User: How does a minibinder grip a mostly helical surface where greasy and aromatic side chains lie among charged ones? The target is A-type ATP synthase subunit E from Methanomicrobiales, possibly just one domain of it.

Target: MGLEAVLEEIREKGRKEADAIRAESKMDSDRILAEADQKVAGIKAEAEEASTKQAARVTAQEISAANLLVKREILNTQKGLLDEVYEGTIAEIAKLPESFHREAIKKLLTEAKKEIPKGKIHCNARDEAAAKAVLAEKEFSGFILGEPAHIDGGILIEGEGGELQIDYSYRTFMNKVWESGLKDASDILFG

Starting binder: MKKIKITEEDLKKIENLGDLVRPIVEQYMKYLEENGEEFSIESLIELFQLIFNFYLAYIKVKKKQ

Predicted complex (target, then binder):
């Protein structure tokens, strides 16, 4: 057996071992990259699913918030119309002729006199002349006109000691109408 | 029951609430006189209720226009 034949056999064995190591390294590298690609694909899919769910959640929240705002605006508009009816009614009653307010004051005081025989009455500035005319009648001689009141019409009555008080303002009577008619008003306007 | 003659067609022609309220008051006071009824607190409340009800009808008619 010649020396060169032995040397070539050693070189060939070395070359085959080096090729085997490179092949194994490539297989390991390919496996690592494939595992990394699978992890990246999984992370991307999870991120896309999370993003889609979050977008849907935000959209649902925005629709819910918009619906709440619409309901609030509807309720505010309904309240505004009901308030307009109440205040408009009082305002138009206040514009009635002086003769109406004088007759109202007379009847209100006649009724109040049953409980408060003597004292003061208070009315607004519009009704001052009417109240004076009523108080000039003998049957109301126990009453005097007090300071002006901030009312839309009618009278406030107080007894001599200030212990008894009656509110016969138009707004007090309108509140009674309002309490009994509010549901009907709402049904007529919004039903 | 009070006889107030204001129709839906009349309400359509009314431009402001004041044109509605005065006829209601006039018809109501005439009704009391014709029936020998005295103006009272109950009458006042009834009148306010009539004005309120006609104001509602007025707004409903104007809302449709």
């Amino acid at each position: 057996m010649g020396l060169e034949a032995v040397l070539e056999e050693i070189r060939e064995k070395g070359r085959k071992e080096a090729d085997a190591i490179r092949a194994e390294s490539k297989m390991d590298s390919d496996r690592i990259l494939a595992e990394a690609d699978q992890k990246v694909a999984g992370i991307k899919a999870e991120a896309e699913e999370a993003s889609t769910k979050q977008a849907a959640r935000v959209t649902a929240q925005e629709i819910s918030a918009a619906n709440l705002l619409v309901k609030r605006e509807i309720l505010n508009t309904q309240k505004g119309l009901l308030d307009e009816v109440y205040e408009g009614t009082i305002a138009e009653i206040a514009k009635l002729p002086e003769s109406f307010h004088r007759e109202a004051i007379k009847k209100l005081l006649t009724e109040a006199k049953k409980e408060i025989p003597k004292g003061k009455i208070h009315c607004n500035a519009r009704d001052e002349a009417a109240a004076k005319a009523v108080l000039a009648e003998k049957e109301f001689s126990g009453f005097i006109l007090g300071e002006p009141a901030h009312i839309d019409g009618g009278i406030l009555i107080e007894g001599e000691g200030g212990e008894l008080q009656i509110d016969y303002s138009y707004r007090t009577f309108m509140n009674k109408v309002w309490e009994s008619g509010l549901k009907d008003a709402s049904d007529i306007l919004f039903g | 029951m009070k006889k107030i003659k204001i129709t839906e067609e009349d309400l359509k022609k009314i431009e402001n609430l004041g044109d509605l309220v005065r006829p209601i008051v006039e018809q109501y006071m005439k009704y009391l006189e014709e029936n020998g009824e005295e103006f009272s607190i109950e009458s006042l409340i009834e009148l306010f209720q009539l004005i309120f009800n006609f104001y509602l009808a007025y707004i409903k008619v104007k809302k449709k226009q």

Expert: It has to cover nonpolar surface without stranding charges away from water. Every structure and binding effect here is a computational prediction, not a measurement. Replacements are always in the binder, and the residues they touch are the target's.

User: One candidate has V to R at position 21 and F to D at position 52. V21, in the second helix, touches E92; F52, in the third, meets V85, M174, V177, W178, G181 and A185. How would you categorise it?

Expert: Strongly affinity-reducing, by prediction. No reliable pose emerges. Burying a carboxylate in that greasy patch is probably costly, though either replacement could be responsible.

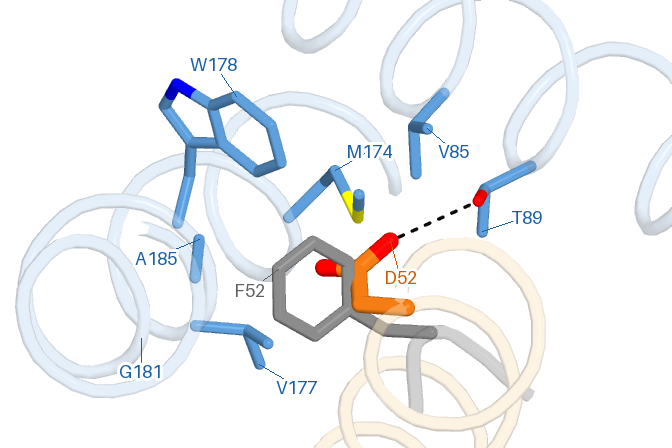
F to D at position 52 near target M174, V177 and W178, with the old side chain gray, the new orange and target residues blue. Each close-up shows one of several predicted models, with close polar atoms joined by dashes; the text goes by what most predictions agree on, which may be fewer bonds.

User: Say whether I to Y at position 51 raises binding. This third-helix isoleucine rests against T89 and I93.

Expert: It doesn't; predicted binding falls, and the pose is uncertain. Tyrosine may be too bulky here.

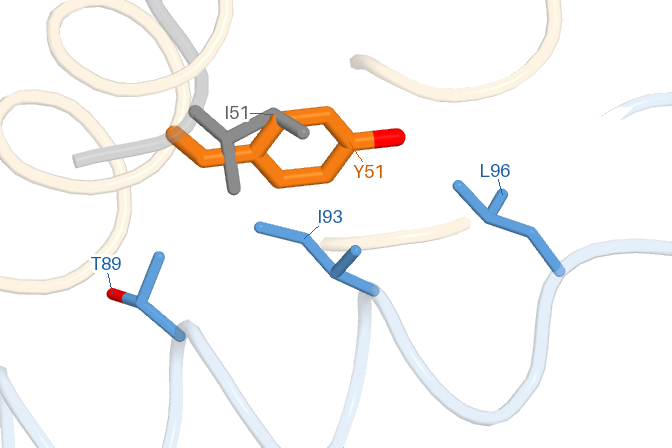
I to Y at position 51, laid onto the earlier pose, with target T89, I93 and L96.

User: Rank I to K at position 41 plus L to N at position 50 against the running best. Both are in the third helix; I41 touches L108, E111, Y168 and F173, while L50 has no lasting contact.

Expert: The variant is predicted to be stronger and becomes the running best. K41 keeps those partners, N50 stays uninvolved, and binder F48 gains M174, although binder E42 now lies near the like-charged E111. Lysine may offer both a greasy stalk and a charge suited to E111, but neither replacement is isolated.

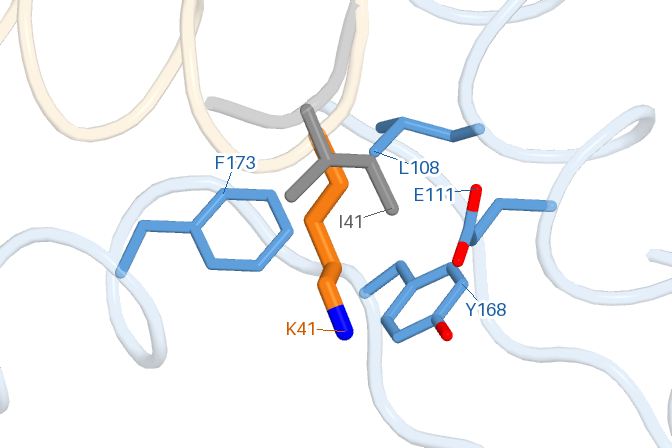
I to K at position 41, with target L108, E111, Y168 and F173.

User: Does K to E at position 41, with I to A at position 51, improve complementarity? K41 lies by E111 and its nonpolar neighbours, I51 by T89 and I93.

Expert: No, predicted binding worsens sharply, with no dependable pose. Glutamate may repel E111, and alanine may leave a gap.

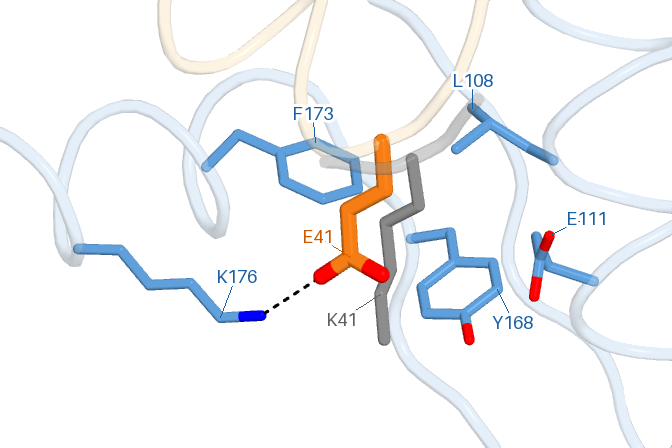
K to E at position 41, with target L108, E111, F173 and K176.

User: Categorise G to N at position 18 with L to M at position 47. G18, in the second helix, grazes E92; L47, in the third, contacts F100.

Expert: Strongly affinity-reducing in the model. N18 reaches E92 and K95, and M47 retains F100, but binder K41 loses L108 and binder F48 loses M174. The new contacts may come at the cost of fit elsewhere.

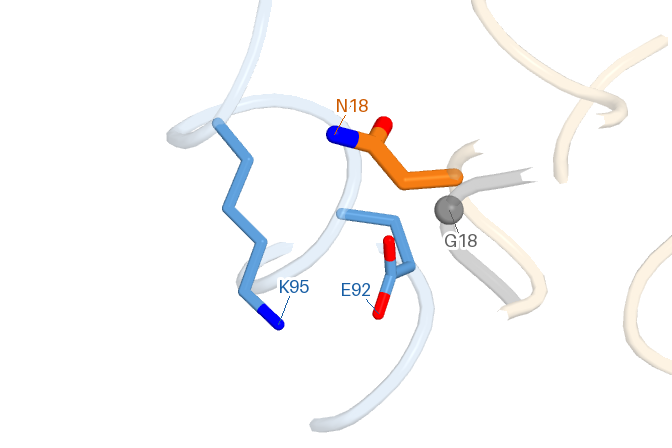
G to N at position 18, with target E92 and K95.

User: Does L to A at position 56 raise binding? This third-helix leucine touches V85, A185, I188 and L189.

Expert: It does, by prediction, giving a new running best. Alanine keeps all but V85, while binder F52 gains Y86, binder N53 gains I188 and binder K60 gains L189. A smaller side chain plausibly lets the helix settle closer.

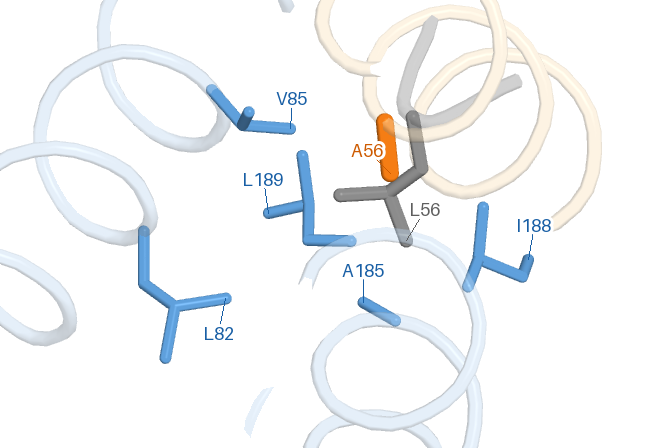
L to A at position 56, with target V85, A185, I188 and L189.

User: Rank F to R at position 52 plus K to L at position 63 against the running best. F52 occupies the patch around W178; K63, near the binder's end, touches L81.

Expert: The running best is predicted to bind far more strongly. L63 keeps L81. R52 hydrogen-bonds to the V177 backbone but loses V85 and Y86, and that bond probably cannot repay burying a charge.

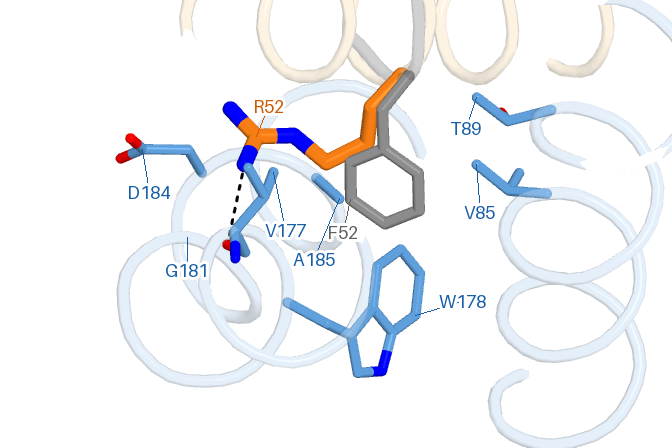
F to R at position 52, with target V85, V177, W178 and D184.

User: Does I to P at position 45, with F to L at position 48, improve the fit? In the third helix, I45 touches F173, and F48 meets I93, Y170, F173 and M174.

Expert: No, modelled binding is much worse. P45 keeps F173, but L48 loses Y170. Proline also lacks the backbone NH that helices use, so both may contribute.

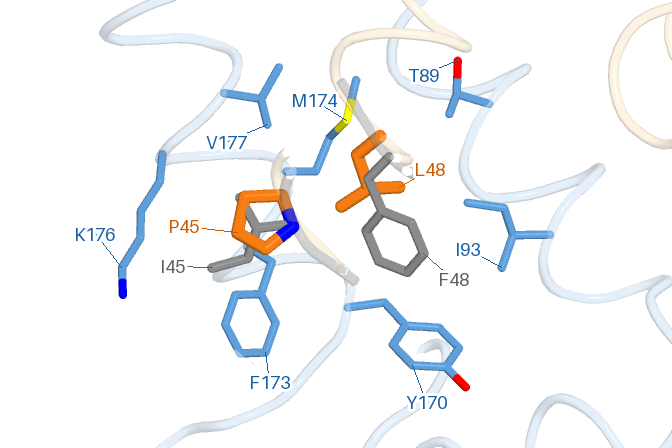
F to L at position 48 and I to P at position 45, with target I93, Y170 and F173.

User: How would you categorise F to L at position 48 alone, replacing the ring beside Y170 and F173?

Expert: Affinity-reducing in the prediction, though less severely. Leucine again misses Y170, suggesting that greasiness cannot substitute for the ring's shape. Proline probably added to the earlier loss.

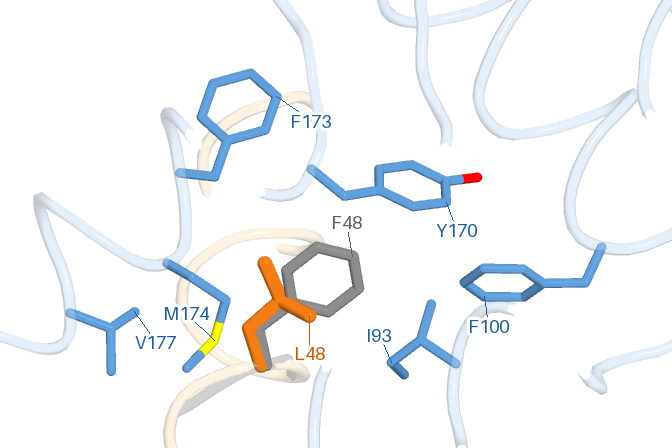
F to L at position 48, with target I93, Y170, F173 and M174.

User: Say whether F to N at position 48, in that same aromatic pocket, raises binding.

Expert: It doesn't; predicted binding drops steeply, and no trustworthy pose remains. A small amide probably leaves the pocket underfilled and its own polar groups unsatisfied.

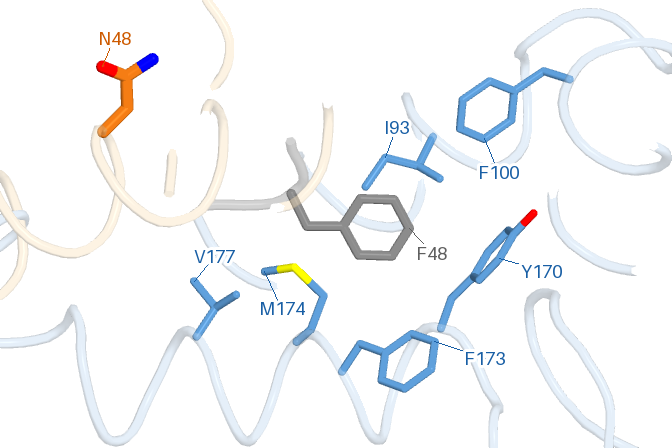
F to N at position 48, laid onto the earlier pose, with target I93, Y170 and F173.

User: Rank K to N at position 13 plus K to E at position 64 against the running best. These lysines, in the first and third helices, make no persistent target contact.

Expert: The variant appears stronger in the model and becomes the running best. Neither new residue holds the target, so contacts don't explain the gain.

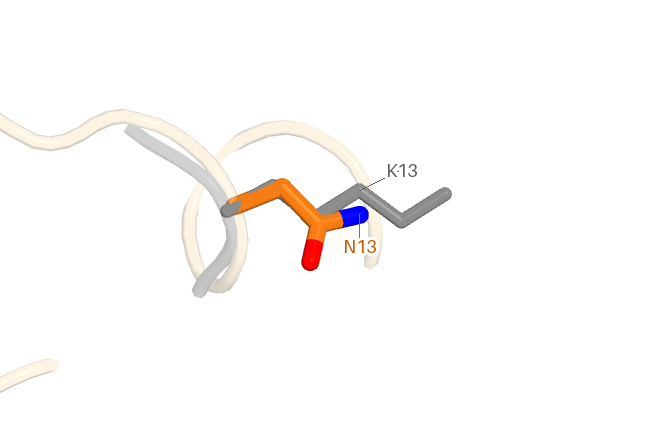
K to N at position 13, with no target residue close enough to draw.

User: Does F to L at position 39, with A to V at position 56, improve complementarity? F39, in a loop, touches E103 and K107; A56 touches A185, I188 and L189.

Expert: No, predicted binding is about unchanged, so the running best stays. Both keep their partners, and L39 adds A104. These modest nonpolar replacements seem tolerated, unless their effects cancel.

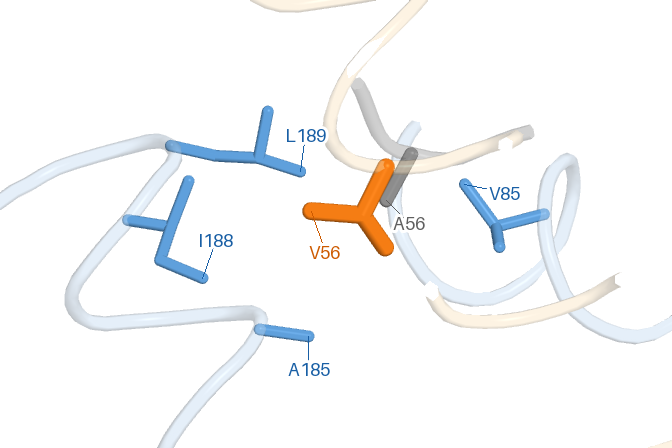
A to V at position 56, with target V85, A185, I188 and L189.

User: Categorise F to Q at position 48 with Y to W at position 55. F48 fills its aromatic pocket; Y55, further along the helix, lies on V85, G88 and T89.

Expert: Strongly affinity-reducing, as computed. Q48 hydrogen-bonds to the Y170 and M174 backbones, and W55 trades T89 for E92. Those bonds probably don't compensate for the ring, though tryptophan may share the blame.

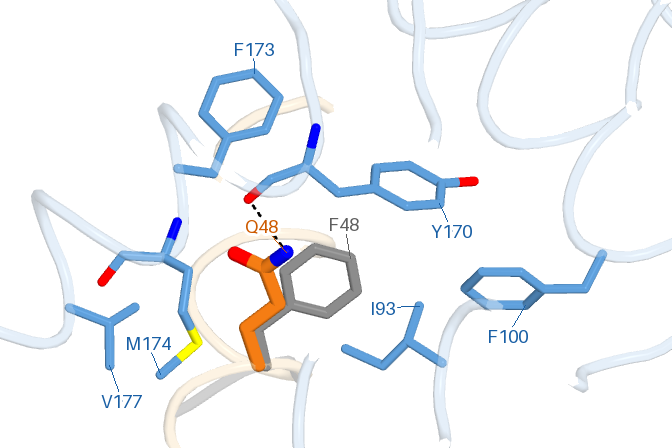
F to Q at position 48, with target I93, Y170, F173 and M174.

User: Does L to R at position 17, with A to S at position 56, raise binding? L17, in the second helix, touches E92; A56 sits against A185, I188 and L189.

Expert: It doesn't; it lowers predicted binding. R17 forms no lasting contact despite E92's opposite charge, and S56 keeps only I188. A hydroxyl may suit that nonpolar spot poorly, but either replacement could matter.

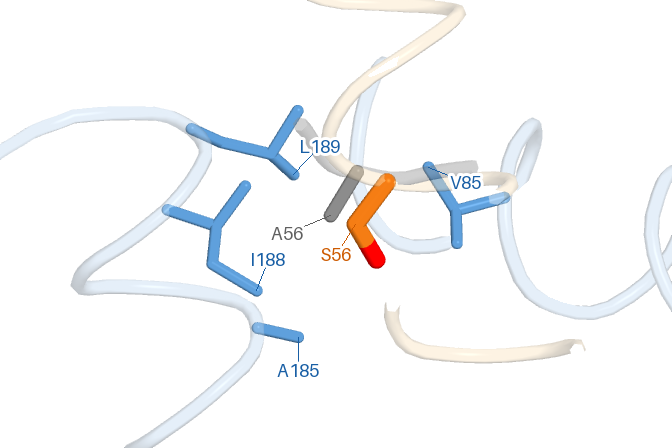
A to S at position 56, with target A185, I188 and L189.

User: Rank L to F at position 47 against the running best, whose leucine contacts F100.

Expert: The running best is far stronger in the prediction. F47 still touches F100, but binder V25 loses it, and binder E38 loses its salt bridge to K107. The ring seems to displace its neighbours.

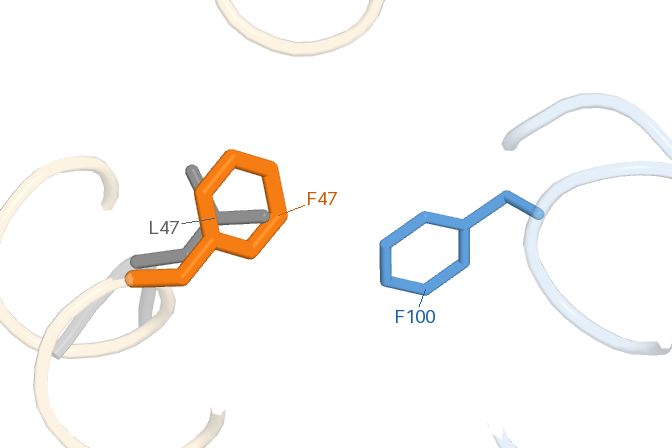
L to F at position 47, with target F100.

User: Does K to I at position 41, with F to W at position 48, improve the fit? K41 touches L108, E111, Y168 and F173; F48 touches I93, Y170, F173 and M174.

Expert: No, predicted binding worsens greatly. I41 loses Y168, while W48 reaches Y86, T89 and I90 but loses F173. Tryptophan may be oversized, although position 41 confounds the comparison.

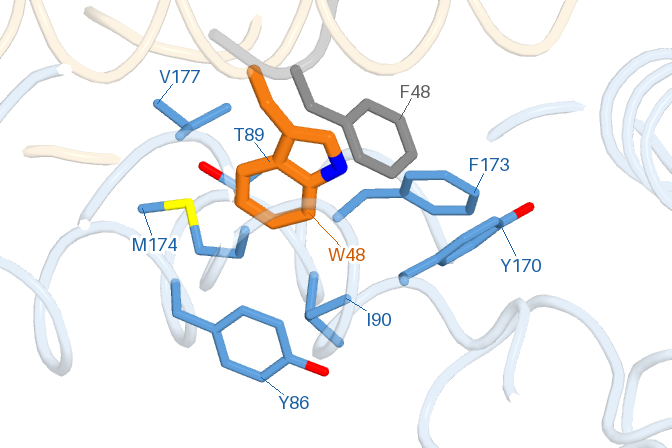
F to W at position 48, with target Y86, T89, I90, Y170 and F173.

User: Categorise V to L at position 25 with F to I at position 48. V25, in the second helix, meets L96 and F100; F48 lies among I93, Y170, F173 and M174.

Expert: Predicted to be strongly affinity-reducing. L25 loses L96, and I48 trades Y170 for V177. That fits a preference for phenylalanine, without isolating it.

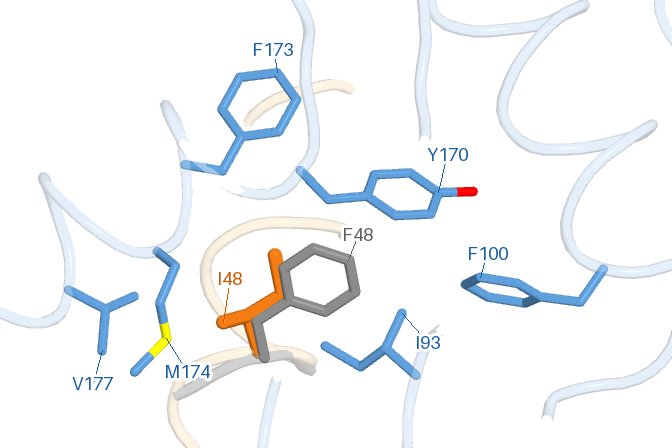
F to I at position 48, with target I93, Y170, F173 and V177.

User: Say whether F to M at position 52 raises binding. The ring touches V85, Y86, M174, V177, W178 and A185.

Expert: It doesn't; modelled binding falls sharply. Methionine gains T89 and G181 but loses V85, Y86 and A185. Since even this nonpolar replacement fares badly, the broad, rigid ring probably matters.

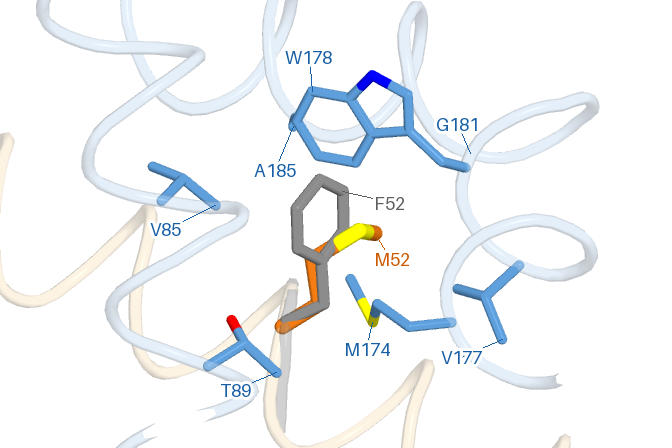
F to M at position 52, with target V85, M174, V177 and W178.

User: Which design is best overall, and what does this target want?

Expert: The best carries N13, K41, N50, A56 and E64. It is predicted to bind far better than the start, with a confidently modelled interface.

Final binder: MKKIKITEEDLKNIENLGDLVRPIVEQYMKYLEENGEEFSKESLIELFQNIFNFYAAYIKVKKEQ

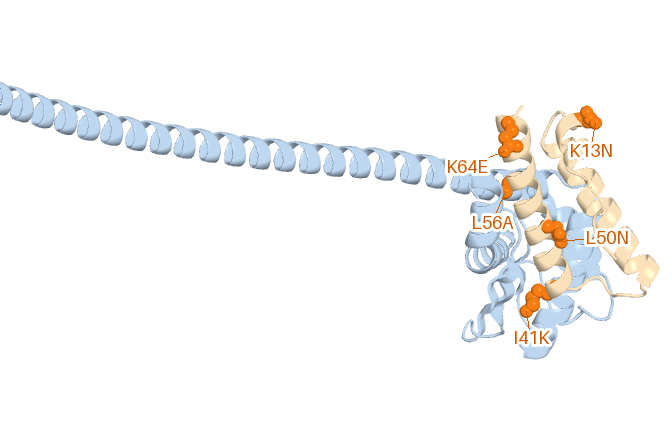
The final complex, with the target pale blue, the binder pale orange and side chains that differ from the start as orange spheres.

The predictions favor an interface carried by the binder's third helix, with phenylalanine at position 48 against target Y170 and F173, and at position 52 against target M174, V177 and W178. They favor medium aliphatic side chains at binder positions 47 and 51, and a small nonpolar one at 56, facing target A185, I188 and L189. Lysine at binder position 41 appears to suit target E111, though it never appears as a lone replacement. They disfavor polar or aliphatic substitutes for either phenylalanine, aromatic bulk at 47 or 51, and, less certainly, tryptophan at 48, proline at 45 and an acid at 41.